The starting design is a nanobody of 121 residues, set against a transcriptional regulator of the Spx/MgsR family from Limosilactobacillus, possibly one domain of it. Every structure and binding effect here comes from computation, not experiment.

Target: MILLYISVNSSSCRKARLWFNDHHISFTEHNVTSEGISRKQLLRIMGKTVNGTSDILCTRSNAYKSLKIRVNNLSFNDFVSLICRIPELLKTPIILTNDSIQIGFNQDEIRSFIPHNIRAEEIMDLERKSVV

Starting nanobody: QVQLVESGGGLVQAGGSLRLSCAASGRTEDIFAMGWFRQAPGKEREFVAVVYWESGSTDYAHSVKGRFTISRDNAKNTVYLQMNSLKPEDTAVYYCAVISFGPDPSLEQYWGQGTQVTVSS

Computed backbone of the complex, before any changes:
């Protein structure tokens, strides 16, 4: 199961959605703009990252630029509380499976969600069908 | 809006102690952090100490670490600064600050009017 965390008005989120649709890969969306993000969801995301907070923080956002605090000095719990209250600070899209995560959209890296033996077969089937 | 009222400033001899208080009122349900800044004459306002409201975690400027202790009373929406081993260099106007979540998911910062601390040699 692929879980796609998205925000509104994001070209990267739109590209990720189109990529999965074009490759006929199923996914479930969670819109952080309209639904927010729970502490449990954020802890699951952060538990799969390499560098924790720096991997998920959207430093280019207006929300980040408007912060009155130094995020680097926050405890883990304070950081989680901040993101849950200001979801615009969260980098999107976030592509999540049981075993892996990708933060942001990168066309080369997104292929890592295709298991070599299973997704390769599905890609070959799709290419064979589209020759019609 | 949040209003801040500082108290506890005054004149003290070097080596002495003071305890500052700052009570927050108004819309206080969404406090993220409270803290203290200070401004000596002719100098820029500088960070002193902060406490994060939910966790109780603290941070201090290097110049005051080990001498000052920040604490909070969540029920009274009040932050305290215990200042020990005071030096003439600590002479400044001390400003309370609060950082709270605003209605447009953002952080808003509010300042008190300041309280004078004067440390004589």
């Amino acid at each position: 199961m692929i879980l796609l965390y998205i925000s509104v008005n994001s070209s990267s989120c739109r590209k990720a959605r189109l990529w999965f649709n074009d490759h006929h890969i199923s996914f479930t969306e969670h819109n952080v703009t309209s639904e927010g993000i729970s502490r449990k969801q954020l802890l699951r995301i952060m538990g799969k990252t390499v560098n924790g907070t720096s991997d998920i923080l959207c430093t280019r956002s207006n929300a980040y630029k408007s912060l009155k605090i130094r995020v680097n000095n926050l405890s883990f719990n304070d950081f989680v509380s901040l993101i849950c209250r200001i979801p615009e600070l969260l980098k999107t899209p976030i592509i999540l499976t049981n075993d892996s995560i990708q933060i942001g959209f990168n066309q080369d890296e997104i292929r890592s969600f295709i298991p070599h033996n299973i997704r390769a077969e599905e890609i070959m089937d799709l290419e064979r069908k589209s020759v019609v | 809006q949040v209003q801040l009222v500082e108290s506890g400033g005054g004149l003290v001899q070097a080596g002495g102690s003071l305890r500052l208080s700052c009570a927050a009122s108004g819309r206080t349900e969404d406090i993220f952090a409270m803290g203290w800044f200070r401004q000596a004459p002719g100098k820029e306002r500088e960070f002193v100490a902060v406490v994060y409201w939910e966790s109780g975690s603290t941070d201090y400027a290097h110049s005051v670490k080990g001498r000052f202790t920040i604490s909070r009373d969540n029920a009274k929406n009040t932050v305290y600064l215990q200042m020990n081993s005071l030096k003439p260099e600590d002479t400044a106007v001390y400003y309370c600050a609060v950082i709270s979540f605003g209605p447009d998911p953002s952080l808003e910062q509010y300042w008190g009017q300041g309280t004078q601390v004067t440390v004589s040699s």

Residues are numbered sequentially along each chain, not by an antibody scheme. All three binding loops reach the target. From CDR1, Phe32 rests on target Ile69, Leu74 and Leu82, and Asp30 forms a salt bridge with target Arg85. From CDR2, Tyr52 lies against target Leu74 and Asp78, while Glu54 and Ser55 hydrogen-bond to target Ser81 and Asp78, respectively. CDR3 lays Ile99, Phe101, Pro105, Leu107 and Gln109 across target residues 67 to 69 and 82 to 86.

Each variant is compared with the parent, the best design so far.

## Positions 54 and 59

Q: What happens with alanine in place of Glu54 and glutamine in place of Asp59, both in CDR2?

A: The result is a large predicted loss. Glu54 hydrogen-bonds to target Ser81, which alanine's side chain cannot do, and Asp59 only grazes target Asn73. The variant cannot be placed reliably, and neither substitution can be singled out.

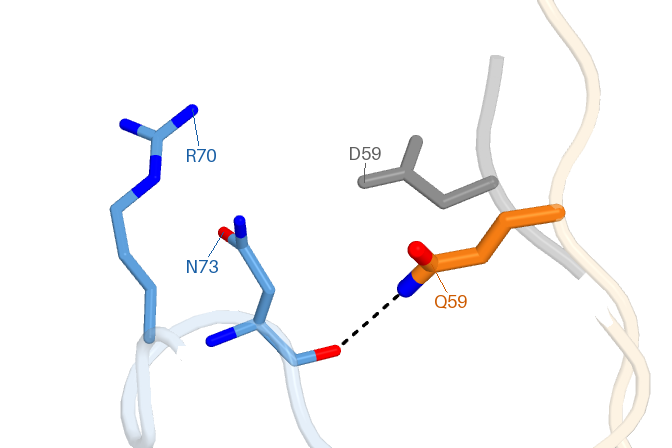
Glutamine in place of Asp59 near target Arg70 and Asn73, with the old side chain gray, the new one orange and target residues blue. The close-ups each come from a single predicted structure, whose polar contacts are dashed; some don't hold up in repeat predictions, and the text doesn't count them.

## Positions 55 and 107

Q: How does glycine in place of Ser55 fare together with glutamine in place of Leu107?

A: Together they bring a predicted loss, with no dependable pose. Glycine lacks the hydroxyl that serine offers target Asp78, and glutamine is polar where leucine meets the nonpolar target residues Leu67, Ile69, Leu82 and Ile86. Either could be responsible.

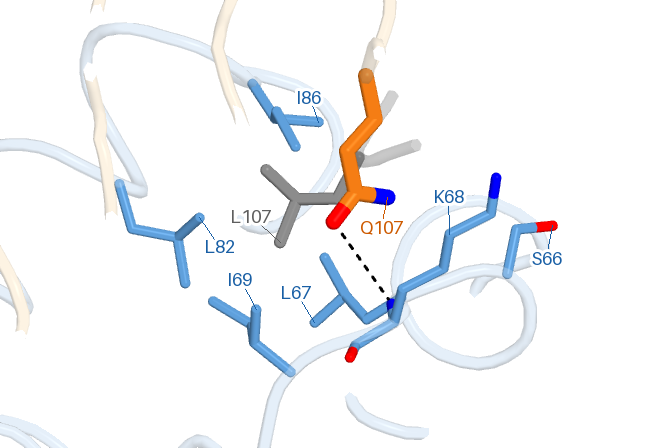
Glutamine in place of Leu107, with target Leu67, Ile69, Leu82 and Ile86.

## Position 101

Q: What does leucine in place of Phe101 do in CDR3?

A: It causes a large predicted loss. The parent's ring lies against target Leu82, Arg85 and Ile86, whereas the variant finds no convincing pose. Since leucine is also hydrophobic, the ring's size and flat shape probably matter.

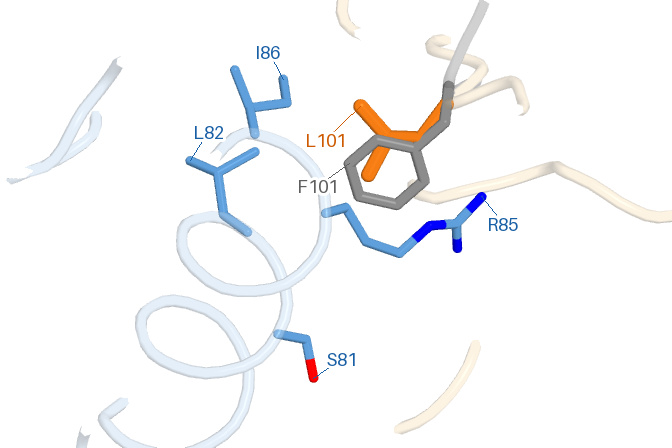
Leucine in place of Phe101, with target Leu82, Arg85 and Ile86.

## Position 105

Q: What about arginine in place of Pro105, further along CDR3?

A: This is a predicted gain, and the variant becomes the parent. Proline rests only on target Ile86. Arginine reaches further, lying along target Pro87 and Glu88, forming a salt bridge with Glu88 and hydrogen-bonding to the backbone of target Thr33. Its length and positive charge appear to suit these new partners.

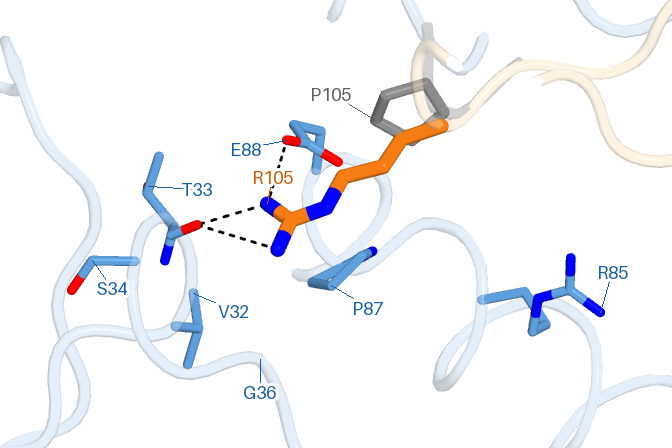
Arginine in place of Pro105, with target Thr33, Pro87 and Glu88.

## Position 30

Q: How does the design respond to leucine in place of Asp30 in CDR1?

A: A predicted loss follows. Aspartate pairs with the positive charge of target Arg85, which uncharged leucine merely brushes. The missing salt bridge is the likely cost.

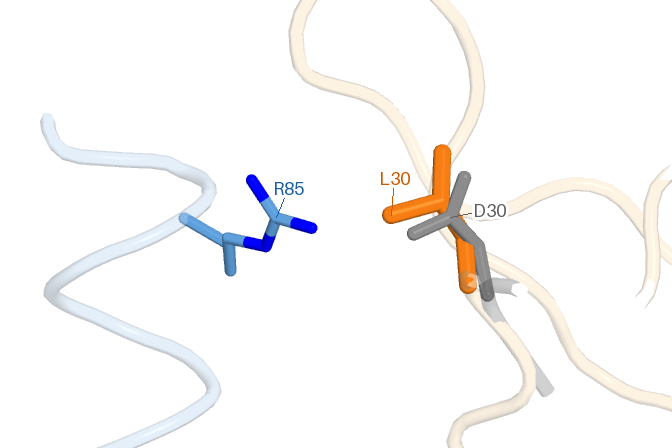
Leucine in place of Asp30, with target Arg85.

## Positions 105 and 108

Q: What comes of asparagine in place of Arg105 with lysine in place of Glu108?

A: The pair gives a predicted loss. Asparagine hydrogen-bonds to target Arg85 but gives up arginine's contacts with target Thr33, Pro87 and Glu88. Position 108 has no lasting contact before or after. That points toward position 105, though the charge reversal at 108 may contribute.

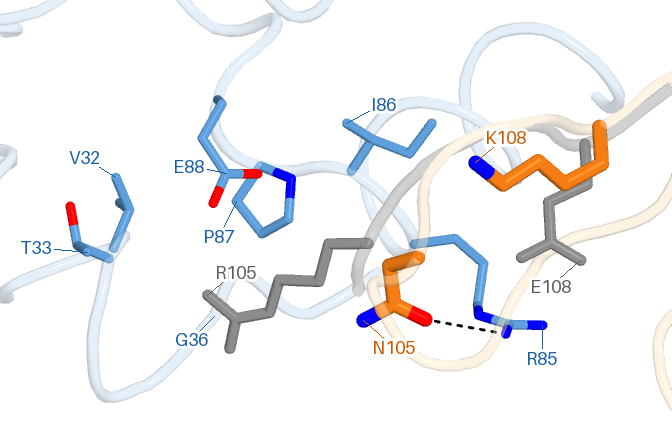
Asparagine in place of Arg105 and lysine in place of Glu108, with target Thr33, Arg85, Pro87 and Glu88.

## Position 52

Q: What is the effect of asparagine in place of Tyr52 in CDR2?

A: The predicted loss is large, and the pose becomes uncertain. Tyrosine spreads its ring over target Leu74 and Asp78, a surface that the small, polar asparagine probably cannot cover.

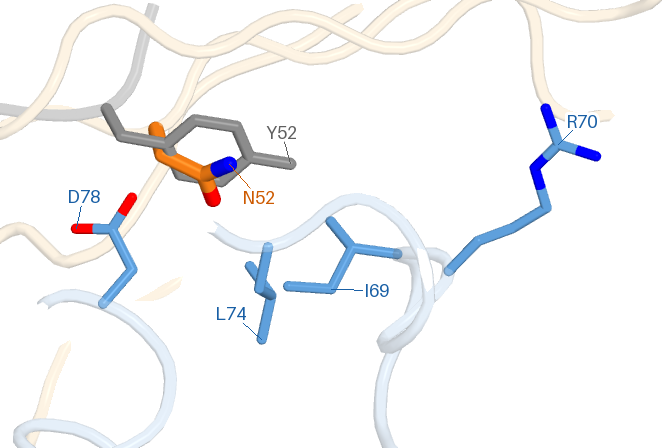
Asparagine in place of Tyr52, with target Leu74 and Asp78.

## Position 107

Q: How does phenylalanine in place of Leu107 work out in CDR3?

A: It comes out as a predicted loss. The ring keeps target Leu67 and Ile86 but misses Ile69 and Leu82. Elsewhere, binder Phe32 leaves target Leu74, Glu54 loses its bond to target Ser81, and Arg105 no longer lies against target Glu88. Binder Phe47 and Asp59 pick up target Arg70, and Asp59 also meets target Asn73, but this does not compensate. The bulkier side chain seems to disturb the wider fit.

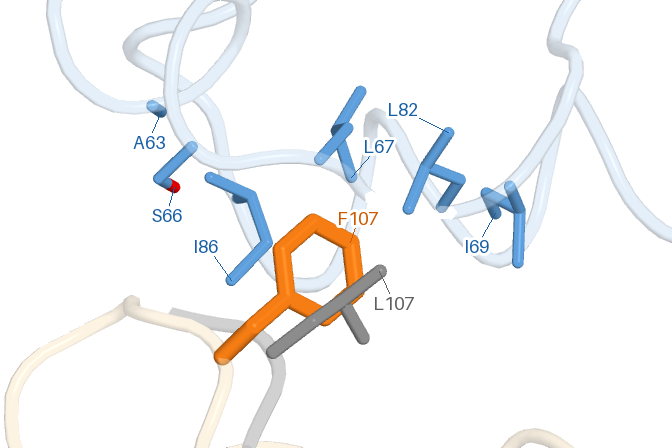
Phenylalanine in place of Leu107, with target Leu67, Ile69, Leu82 and Ile86.

## Position 54

Q: What happens with glutamine in place of Glu54?

A: Predicted binding is essentially unchanged, and the parent stays. The hydrogen bond to target Ser81 fades to a glancing contact, suggesting that neither this bond nor the negative charge contributes much.

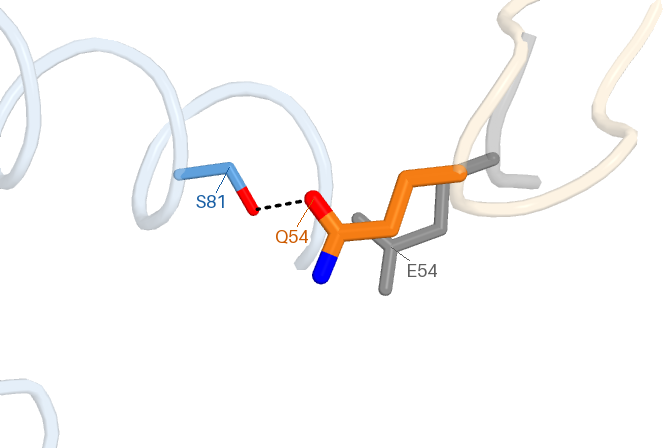
Glutamine in place of Glu54, with target Ser81.

## Position 55

Q: What does arginine in place of Ser55 do?

A: It produces a large predicted loss. Serine hydrogen-bonds to target Asp78, and although arginine might be expected to pair with that acid, no reliable pose emerges. Its long, charged side chain may not suit the local geometry, but the contacts cannot tell us.

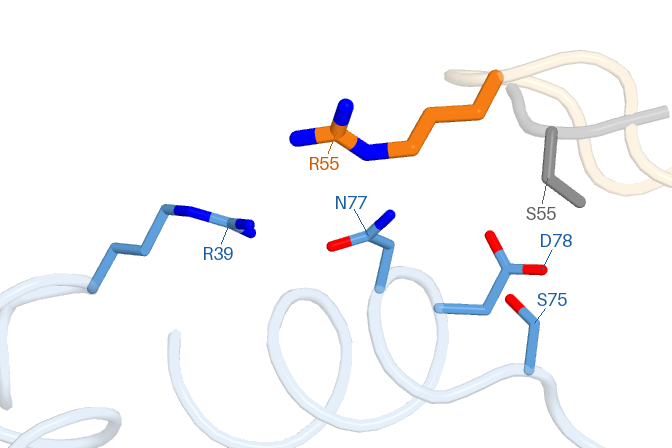
Arginine in place of Ser55, with target Arg39, Asn77 and Asp78.

## Position 99

Q: How does histidine in place of Ile99 fare in CDR3?

A: A predicted gain makes this variant the new parent. Isoleucine touches only target Ile69. Histidine keeps that contact, adds target Lys68 and hydrogen-bonds to the Lys68 backbone. A ring that both packs and bonds seems to suit this target loop, even though binder Leu107 loses contact with target Leu82 and Ile86.

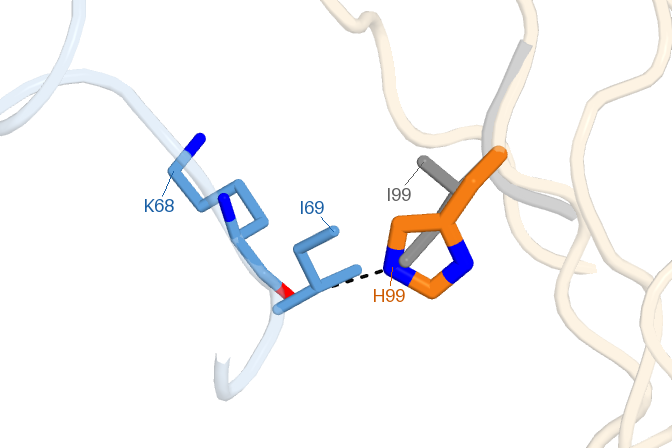
Histidine in place of Ile99, with target Lys68 and Ile69.

## Position 55 again

Q: What about glycine in place of Ser55, this time alone?

A: The outcome is a large predicted loss. Glycine still hydrogen-bonds to target Asp78, through its backbone, but the nanobody shifts on the target. Without a side chain here, CDR2 may be too flexible to hold its position.

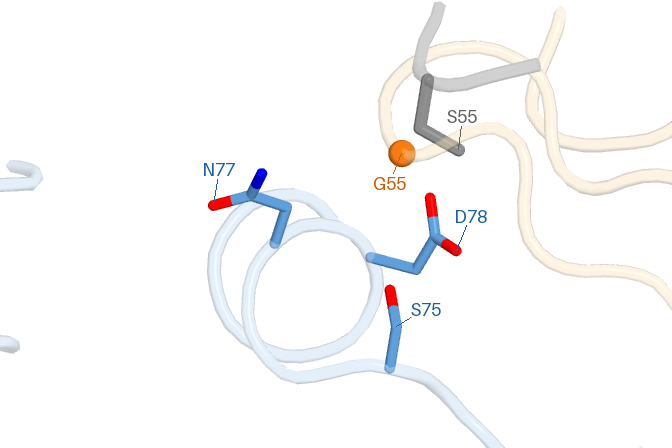
Glycine in place of Ser55, with target Ser75, Asn77 and Asp78.

## Position 99 again

Q: What follows from arginine in place of His99?

A: The variant shows a predicted loss. Arginine bonds to the backbone of target Leu67 instead of Lys68 and gives up the packing on Lys68 and Ile69. Binder Gln109 also leaves target Lys68, while Ser55 gains a backbone bond to target Asp78. Histidine's compact ring apparently fits this loop better.

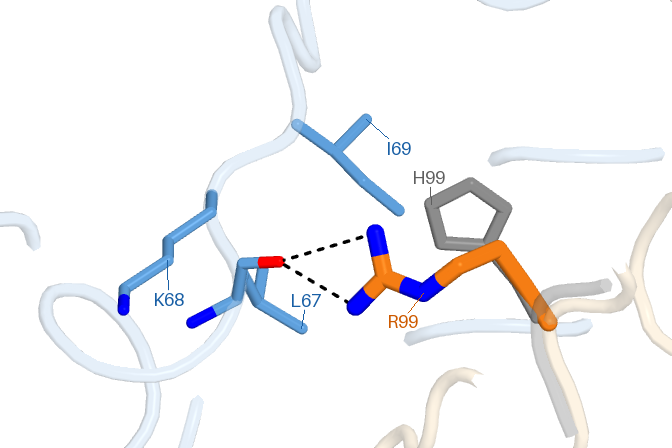
Arginine in place of His99, with target Leu67, Lys68 and Ile69.

## Positions 32 and 107

Q: What is the effect of arginine in place of Phe32 with alanine in place of Leu107?

A: There is a large predicted loss, and no trustworthy pose. In the parent, Phe32 sits among target Ile69, Leu74, Asp78 and Leu82, and Leu107 covers target Leu67 and Ile69. One substitution brings charge to a mostly nonpolar patch and the other removes bulk, but their effects cannot be separated.

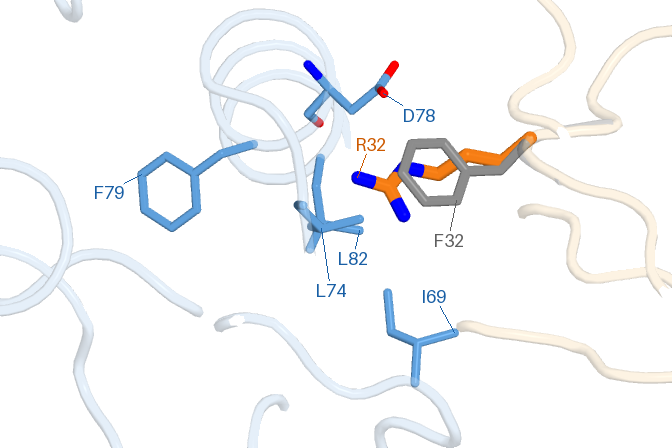
Arginine in place of Phe32, with the variant laid onto the parent's pose beside target Ile69, Leu74, Asp78 and Leu82.

## Positions 55 and 57

Q: What comes of phenylalanine in place of Ser55 with arginine in place of Ser57, both in CDR2?

A: The pair yields a predicted gain and is carried forward in the parent. Position 55 trades its bond to target Asp78 for packing against target Asn77. Ser57 only skims target Ser75 and Asp78, whereas arginine hydrogen-bonds to the backbone of target Asn73. Both larger side chains find new partners, so neither can take sole credit.

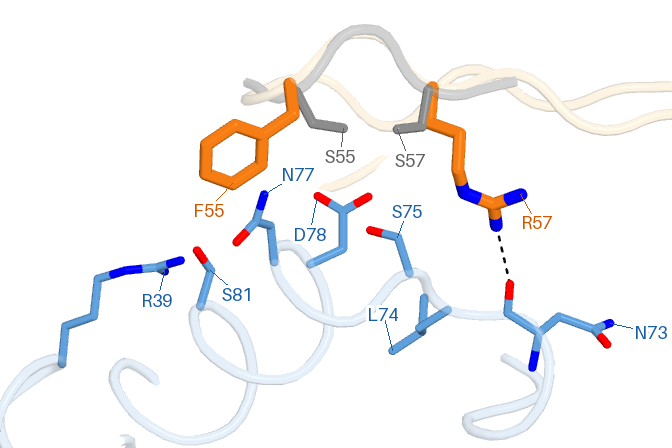
Phenylalanine in place of Ser55 and arginine in place of Ser57, with target Asn73, Ser75, Asn77 and Asp78.

## Position 52 again

Q: How does the design respond to glutamine in place of Tyr52?

A: It suffers a large predicted loss and cannot be placed with confidence. Glutamine is longer than asparagine, yet neither amide stands in for tyrosine against target Leu74 and Asp78. The aromatic ring is probably what counts.

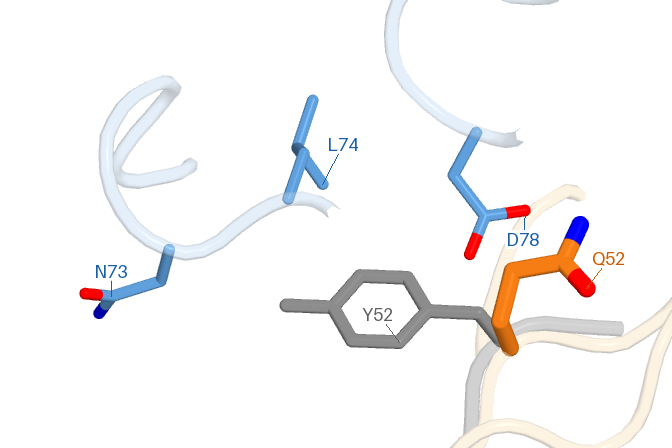
Glutamine in place of Tyr52, with the variant laid onto the parent's pose beside target Leu74 and Asp78.

## Position 57

Q: What happens with isoleucine in place of Arg57?

A: A large predicted loss results, with the pose left in doubt. Isoleucine's side chain cannot make arginine's hydrogen bond to the backbone of target Asn73, and its branched, greasy shape may also sit poorly there.

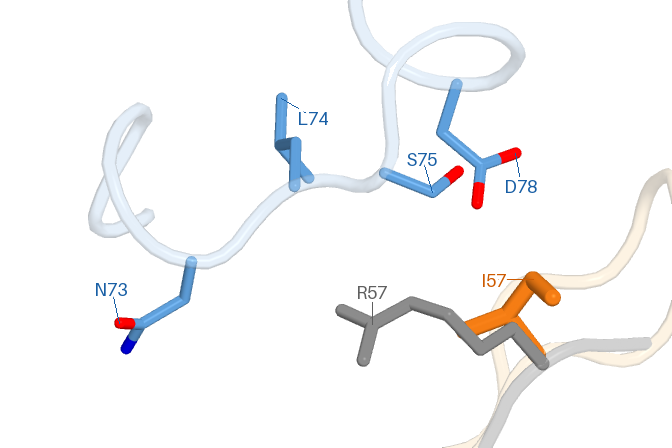
Isoleucine in place of Arg57, with the variant laid onto the parent's pose beside target Asn73, Ser75 and Asp78.

## Position 55 with Arg57 present

Q: What does glutamine in place of Phe55 do?

A: It leads to a predicted loss. Glutamine still lies against target Asn77, and binder Arg57 even adds packing on target Ser75 and a salt bridge with target Asp78. The contacts do not explain the result, though a broad ring may cover Asn77 better.

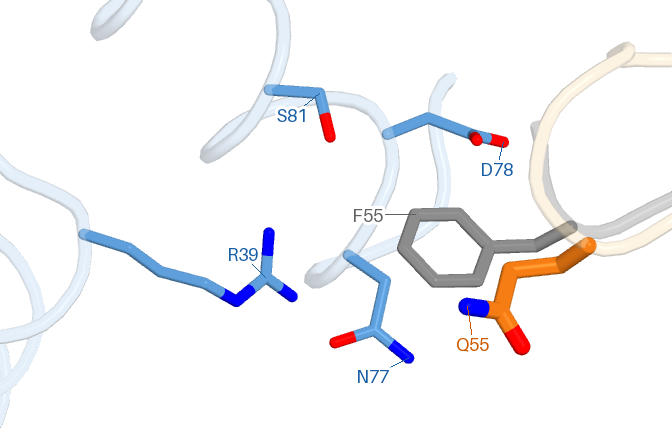
Glutamine in place of Phe55, with target Asn77 and Asp78.

## What the target wants

The best design carries phenylalanine in place of Ser55, arginine in place of Ser57, histidine in place of Ile99 and arginine in place of Pro105. It shows a large predicted gain over the start, and its interface is modelled with confidence.

Final nanobody: QVQLVESGGGLVQAGGSLRLSCAASGRTEDIFAMGWFRQAPGKEREFVAVVYWEFGRTDYAHSVKGRFTISRDNAKNTVYLQMNSLKPEDTAVYYCAVHSFGPDRSLEQYWGQGTQVTVSS

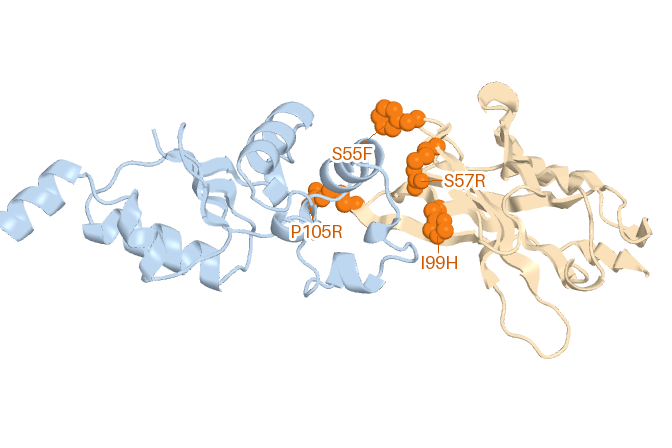
The whole final complex, with the target pale blue, the binder pale orange and the side chains that differ from the start as orange spheres.

The predictions favor a nonpolar core over the target's Leu67, Ile69, Leu74, Leu82 and Ile86, with aromatic rings at binder positions 52 and 101 and leucine at 107. Phe32 belongs to this core too, though it is never changed alone.

Around the core, they favor Asp30 and Arg105 opposite the charges of target Arg85 and Glu88. His99, Arg57 and Arg105 reach the target backbone at Lys68, Asn73 and Thr33, respectively, and Phe55, alongside Arg57, covers target Asn77. Position 54 accepts glutamate or glutamine.

The predictions argue against amides at binder position 52, leucine at 30 or 101, phenylalanine at 107, arginine at 99, isoleucine at 57, and glycine, arginine or glutamine at 55.